# Reshaping a minibinder against an Agaricales profilin

The surface covered by this binder combines a short helical stretch, neighbouring strands and the loops beside them, with exposed aliphatic side chains lying among charged and polar ones. It belongs to a profilin, an actin-binding protein, from a fungus of the Agaricales.

Target sequence: MALDGWRAHLPGLLADSKGNRVATKAAILVVQGEHIWVVSSDGYNLSTDEQKAIVAGLSNPDHVQATGIRADGKKFLTIRAEPERIYGKKQADGIIIVKTVQTVIVVEYAAPVQAAEATVHVERYAQDHLISKGY

Starting binder, a helical miniprotein of 86 residues: MIPEEYKEKYKNLSEEDKKLVAAFAYYQLKNLGEVDYPDKTIELIIEEIDDVLWLKENEPGIFDFLKNLDEESFEKFFKIFEEKLE

The two are predicted to dock like this:
């Protein structure tokens, strides 16, 4: 899938099928060996170190549980860390990291959107539009 | 070395809040297989005091998982944790 094909998923990560916003920022990290290609929503800037640490955290969840998650210059407390997903919090704001077949999805939400609403949306989107299709 | 401002912030907490901060720190560290709890690792968690307290006040259910901590192991950690913050 070309980068434009990955970028086309960003709107569906940020809003539900009715157009209600459920997230403020989204990125897709396309992982190919040691290389990471990034598409991201406007103004969402994951540094190279942040990208590498996010991908590594899925391979070492106990470590990211202790260190937290850094994204776009912010640090989130790690609430849950597993090989397929990492959830973090910074006050009312949060971060959702979900592994697909070929990518790592990174989504931030903010008040008044609740953690459960954003999390269910992102996990369903990843499953229905990417994982089930081999992406 | 743990910065003095973090030590002062911790010392000014209620006993309930001190235990919450310590329990969260214990949970973060227990799966690393460490027994000495290096100062640098404790320092990282202490930087998060304000965020932990905010969640206690506004989203306390997020800490329900801490109810499952082994009490004996936590009390051992808590003694070490407070010594490092004195």
């Amino acid at each position: 899938m070309a980068l434009d094909g990955w970028r086309a998923h960003l709107p569906g990560l940020l809003a539900d099928s009715k157009g209600n916003r459920v997230a403020t920022k989204a990125a897709i990290l396309v992982v190919q060996g040691e290389h990471i290609w990034v598409v991201s929503s406007d103004g969402y800037n994951l540094s190279t170190d942040e990208q590498k640490a996010i991908v590594a955290g899925l391979s070492n969840p106990d470590h990211v549980q202790a260190t937290g998650i850094r994204a776009d210059g912010k640090k989130f407390l790690t609430i849950r860390a597993e090989p397929e997903r990492i959830y973090g919090k910074k006050q009312a704001d949060g971060i959702i990291i979900v592994k697909t077949v070929q990518t790592v999805i990174v989504v931030e939400y903010a008040a008044p959107v609740q953690a459960a609403e954003a999390t269910v949306h992102v996990e369903r989107y990843a499953q229905d539009h990417l994982i089930s299709k081999g992406y | 070395m743990i910065p003095e401002e973090y030590k002062e912030k911790y010392k000014n907490l209620s006993e309930e809040d001190k235990k919450l901060v310590a329990a969260f720190a214990y949970y973060q560290l227990k799966n690393l297989g460490e027994v000495d709890y290096p100062d640098k690792t404790i320092e990282l968690i202490i930087e998060e005091i304000d965020d932990v307290l905010w969640l206690k006040e506004n989203e306390p259910g997020i800490f329900d998982f801490l109810k499952n901590l082994d009490e004996e192991s936590f009390e051992k950690f808590f003694k070490i944790f407070e010594e490092k913050l004195e």

All the structures here are models, and every effect on binding was computed rather than measured. Each mutant was made from, and compared with, the best design so far, which I call the template.

At the outset, binder helix 2 and the following loop lay against target D62, Q65 and A66, with binder F24 reaching target L77. Helix 3 ran past target K75, L77 and K89 to A92, and binder I62 touched target I79 and K89. All swaps are in the binder.

## 1. E48H

E48, in helix 3, formed a salt bridge with target K75 and packed against target L77. Binding-wise, the E48H mutant was predicted to be impaired. It could not be placed reliably on the target. Giving up the charge pair may have mattered in this background, and the starting design remained the template.

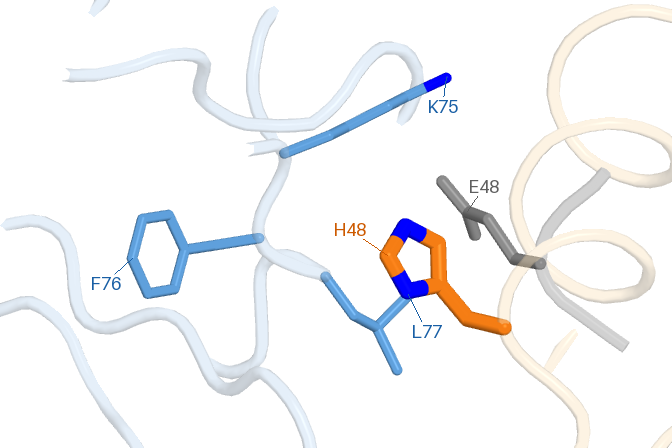
E48H beside target K75, F76 and L77, with the old side chain gray, the new one orange and target residues blue, as in all the close-ups. Throughout, dashed lines are the polar contacts of just the one model drawn; the text counts only contacts that most of the models share.

## 2. L55M

L55, further along helix 3, rested against target K89. The computed verdict on L55M was neutral. Methionine is similarly hydrophobic and could plausibly lie along the lysine's aliphatic stem, but the pose was too uncertain to tell. Leucine stayed.

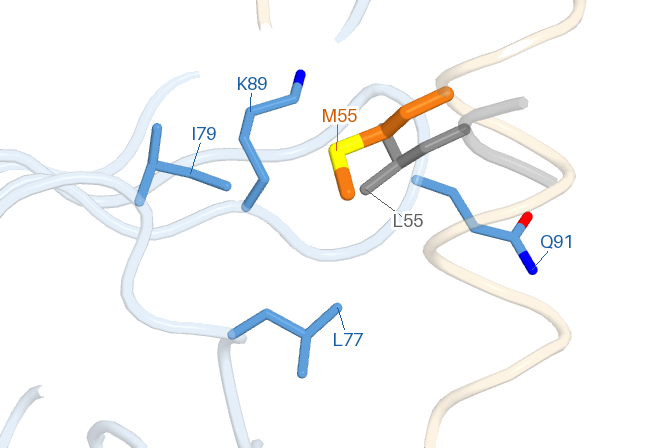
L55M with target L77, I79, K89 and Q91.

## 3. E59D

E59, in the loop after helix 3, made a salt bridge to target K89. Shortening it to aspartate was predicted to stabilize binding, and this mutant became the template. D59 held no persistent contact with the target, so the contacts do not explain the gain.

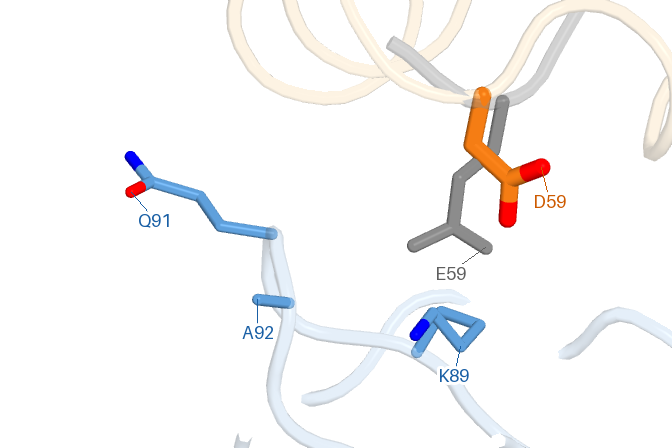
E59D near target K89, Q91 and A92.

## 4. L32N, E47F and L55F

Loop residue L32 sat on target A66, while in helix 3 E47 grazed target K75 and L55 leaned on target K89. Predicted binding was severely impaired, with no dependable pose. A polar amide on the alanine or either new aromatic ring could have been responsible. None of the swaps was kept.

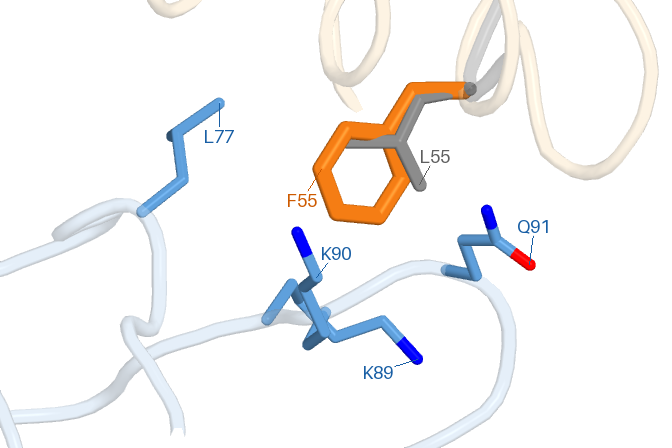
L55F, overlaid on the template's pose, with target L77, K89, K90 and Q91.

## 5. L32F

This mutant changed only L32, the leucine on target A66, to a larger, aromatic side chain. The calculation returned a large loss, and the template stood. With no trustworthy placement to inspect, I can only suggest that the loop, in this sequence, accommodated the ring poorly.

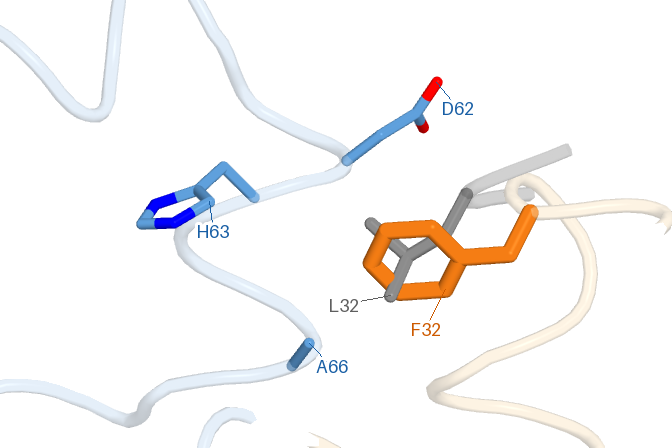
L32F, superposed on the template's pose, with target D62, H63 and A66.

## 6. L32F and D59E

The same swap over target A66 was paired with a return to glutamate at 59, where aspartate had no lasting contact. The pair was predicted to destabilize binding and was dropped. The pose was again uncertain. This was simply the starting design with F32, so restoring glutamate was not enough to make the ring useful.

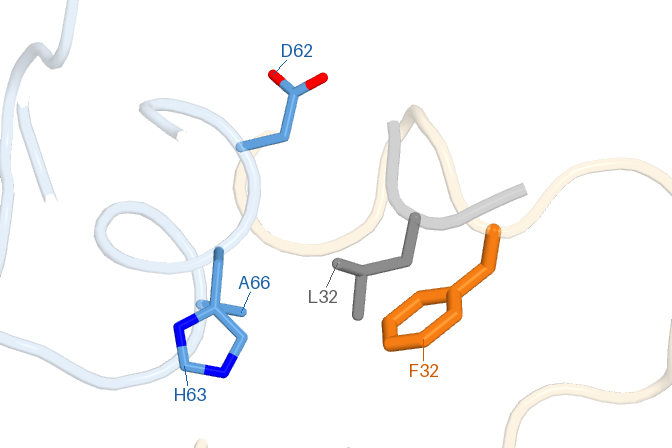
L32F next to target D62, H63 and A66.

## 7. E48H

In the D59 template, E48 packed against target L77 but no longer bridged to target K75. For binding, the histidine mutant was modelled as much worse, and it was discarded. No reliable pose emerged. Since there was no salt bridge to lose here, that explanation for mutant 1 looked incomplete.

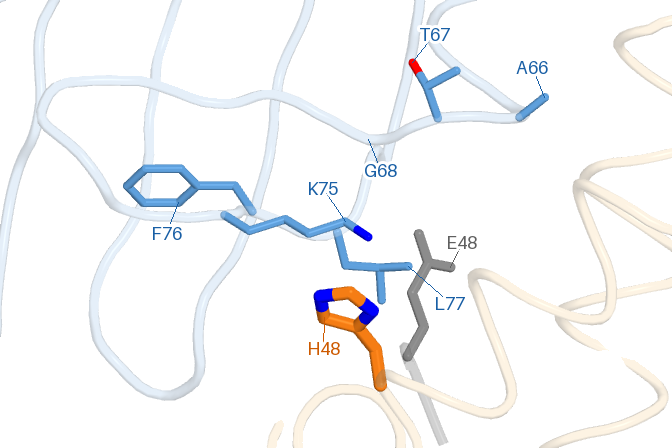
E48H among target A66, T67, G68, K75, F76 and L77.

## 8. V35I, E48H and D59E

Loop residues V35 and D59 had no steady hold on the target, and E48 lay on target L77. The computed result was a heavy loss, without a credible pose, so the template was unchanged. In effect this was mutant 1 with an extra methyl group at 35, which evidently offered no rescue.

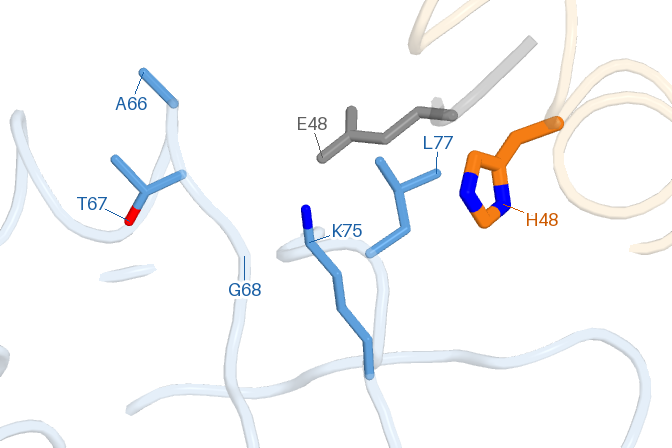
E48H with target A66, T67, G68, K75 and L77.

## 9. L29F, N31D and D51G

L29 in helix 2 touched target A66, loop residue N31 touched target D62, and D51 in helix 3 paired with target K90. Together the swaps were predicted to be strongly destabilizing for binding, and were not retained. The binding mode was unresolved. Aspartate at 31 would face another carboxylate, and glycine would remove a salt bridge and loosen the helix, but their effects cannot be separated from that of F29.

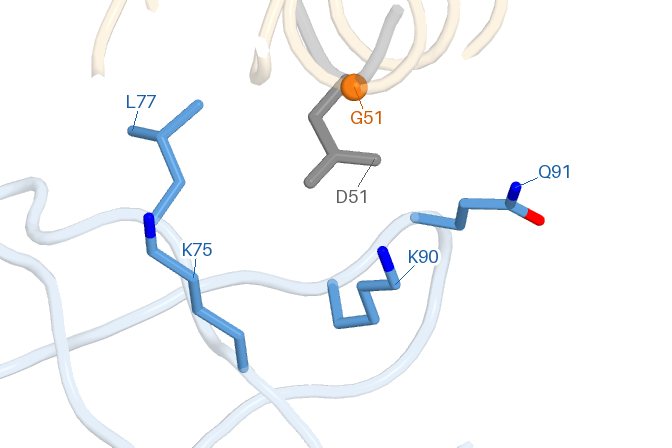
D51G, laid onto the template's pose, with target K75, L77, K90 and Q91.

## 10. F24Y and Q28L

Both positions lie in helix 2. F24 packed against target L77, while Q28 hydrogen-bonded to the backbone of target Q65 and T78 and also engaged the Q65 side chain. Expected binding fell sharply, and the template stayed. No convincing pose was found. Leucine cannot make those hydrogen bonds, my first suspicion, although the tyrosine hydroxyl may also have been unwelcome.

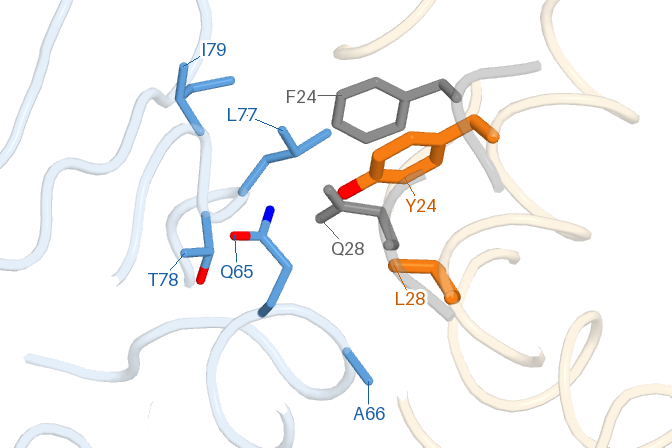
Q28L and F24Y with target Q65, A66, L77, T78 and I79.

## 11. L66A

Binder L66, in helix 4, made no regular contact with the target. Trimming it to alanine gave a large computed loss, and leucine was retained. The mutant could not be docked with confidence. Perhaps this leucine supports the helical packing that presents the binding face.

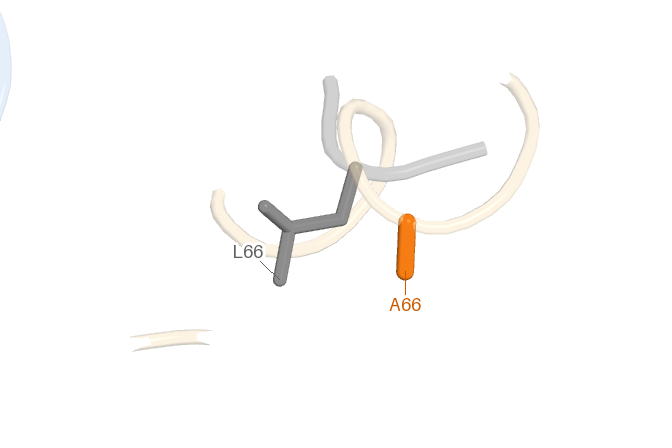
L66A, with no target residue close enough to draw.

## 12. E47M and E48D

Of these helix 3 neighbours, E47 brushed target K75 and E48 lay against target L77. The pair was predicted to destabilize binding severely and was set aside. The pose was doubtful. Aspartate might have been too short to cover the leucine, and methionine removed an acid near the lysine, so either could have contributed.

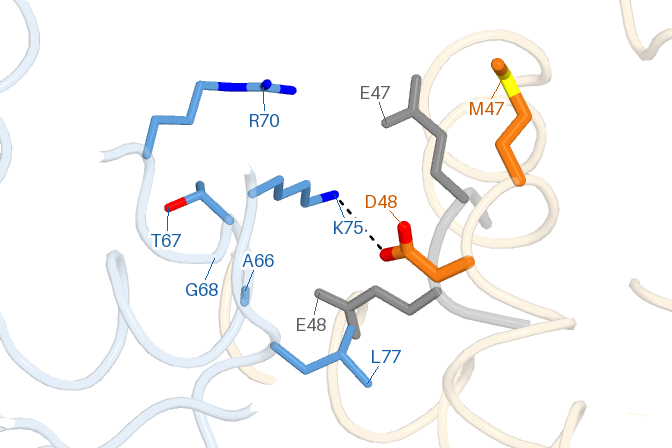
E48D and E47M with target A66, T67, G68, R70, K75 and L77.

## 13. E47D, E48F and E57R

Here the same two glutamates, beside target K75 and L77, were swapped along with E57, a helix 3 residue without a stable target contact. Modelled binding was badly impaired, and nothing was carried forward. There was no reliable complex to examine. The binder had become less acidic, possibly a handicap against this lysine-bearing surface, though the ring's bulk could also have mattered.

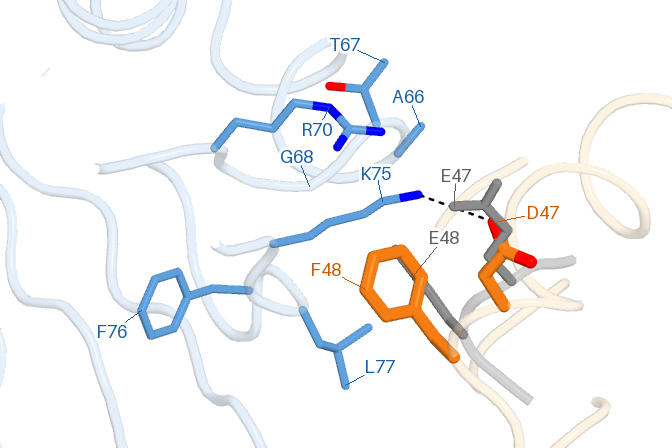
E48F and E47D with target A66, T67, G68, R70, K75, F76 and L77.

## 14. W54Q

W54, in helix 3, packed against the target loop at Q91 and A92. The predicted verdict on glutamine was a large loss, so tryptophan stayed. The binder no longer had a well-defined placement. A flexible amide probably could not replace the broad indole face on that loop.

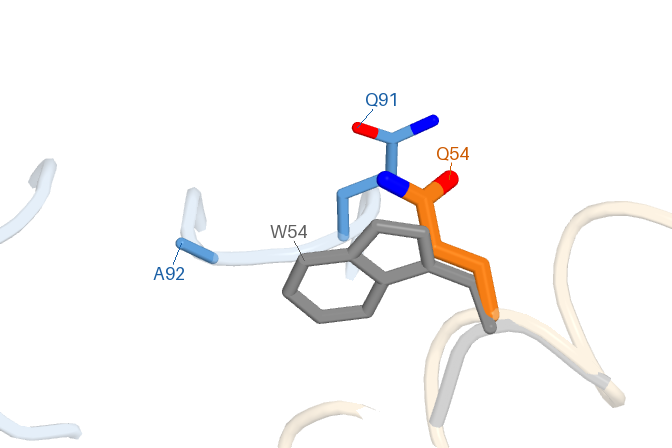
W54Q, overlaid on the template's pose, with target Q91 and A92.

## 15. K40E, E48H and D59E

K40 in helix 3 and D59 in the loop lacked steady target contacts, and E48 rested on target L77. The combination was predicted to stabilize binding greatly, and it became the template.

H48 now packed against target K75 and L77, and E59 regained its bridge to target K89. Binder T41 gained a hydrogen bond to the target A66 backbone, L44 reached target T67, and L32 reached target D62. Lost were the D51 bridge to target K90 and the packing of Q28 on target Q65 and I62 on target K89.

This sequence differed from mutant 1 only by K40E, so that charge reversal made the difference in the H48 background. E40 itself had no persistent contact. I suspect it improved the electrostatics toward target R70 and K75, or steadied the start of its helix.

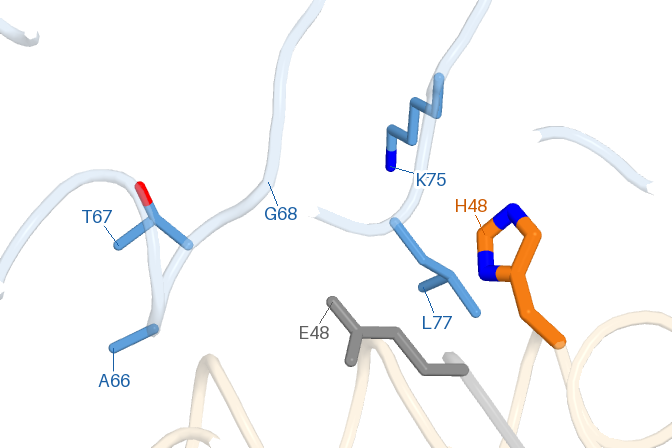
E48H against target A66, T67, G68, K75 and L77.

## 16. E57K and E83K

Neither E57 in helix 3 nor E83 in helix 5 had a sustained contact with the target. In the model, the double mutant bound less well, and it was dropped. The lysines made no steady contacts either, but binder H48 lost its packing on target K75. Added positive charge may have been unfavourable even at a distance.

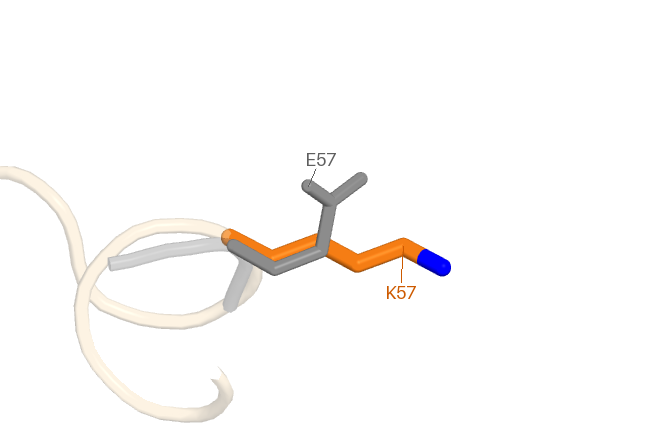
E57K, with no target residue near enough to be shown.

## 17. L44R and E59D

L44, in helix 3, packed against target T67, K75 and L77, and E59 paired with target K89. The computed outcome was a large loss, leaving the template in place.

R44 still touched target T67 and hydrogen-bonded to its backbone, but it left K75 and L77 and brought its charge close to target R70. D59 lost the salt bridge. The binder's T41 and D51 lost hydrogen bonds to target A66 and Q91, while Q28 gained packing on target Q65 and A66, and L32 shifted from target D62 to H63. Since E59D alone had helped earlier, arginine is the likelier cause, though it was never tested alone.

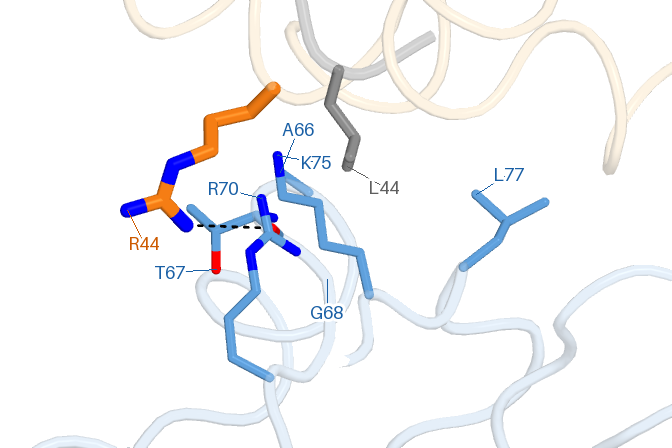
L44R with target A66, T67, G68, R70, K75 and L77.

## 18. L32F and V35E

In the loop after helix 2, L32 now rested on target D62, and V35 had no steady contact. These swaps were predicted to be strongly stabilizing for binding, and both were kept.

F32 spread across target D62, H63 and A66. Binder N31 gained a hydrogen bond to target D62, and P38 settled on target A66 and T67, while E35 made no lasting contact. Phenylalanine had fared poorly in mutants 5 and 6, so its fit probably depended on E35, on the swaps inherited from mutant 15, or on both.

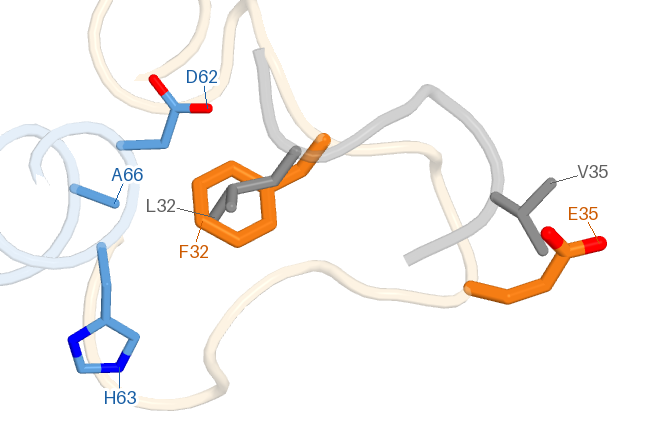
L32F and V35E with target D62, H63 and A66.

## What this profilin asks of a binder

Mutant 18 was the best design overall, with a confidently modelled interface and far better predicted binding than the start. It carried L32F, V35E, K40E and E48H.

Final sequence: MIPEEYKEKYKNLSEEDKKLVAAFAYYQLKNFGEEDYPDETIELIIEHIDDVLWLKENEPGIFDFLKNLDEESFEKFFKIFEEKLE

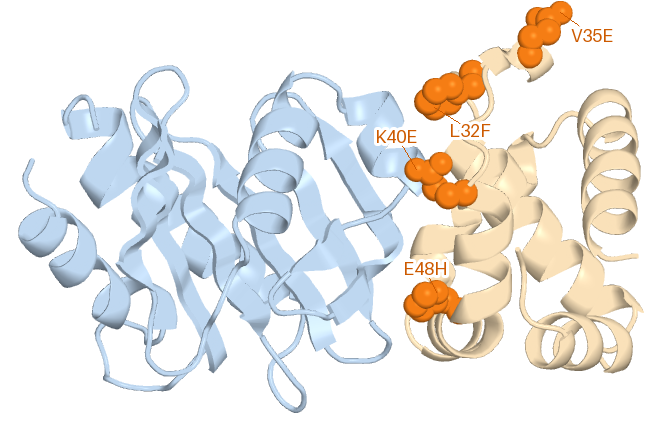
The final complex, with the target pale blue, the binder pale orange and the side chains that differ from the start as orange spheres.

Over the target helix from D62 to T67, the predictions favor nonpolar cover from binder F32 and P38, alongside hydrogen-bonding side chains at 28, 31 and 41. Around target K75, L77 and I79, they favor packing by binder F24, L44, H48 and I62. At the far end, the preferred arrangement has binder W54 on target Q91 and A92, D51 hydrogen-bonded to Q91, and L55 and an acidic residue at 59 beside target K89, although that salt bridge was not always needed.

The predictions also favor an acidic binder, particularly at position 40 when 48 is histidine. They argue against added positive charge, especially near target R70, and against trimming W54 or the supporting L66. F32 and H48 are best treated as dependent on their surroundings, since each lowered predicted binding alone and appeared in an improved design only with new glutamates nearby.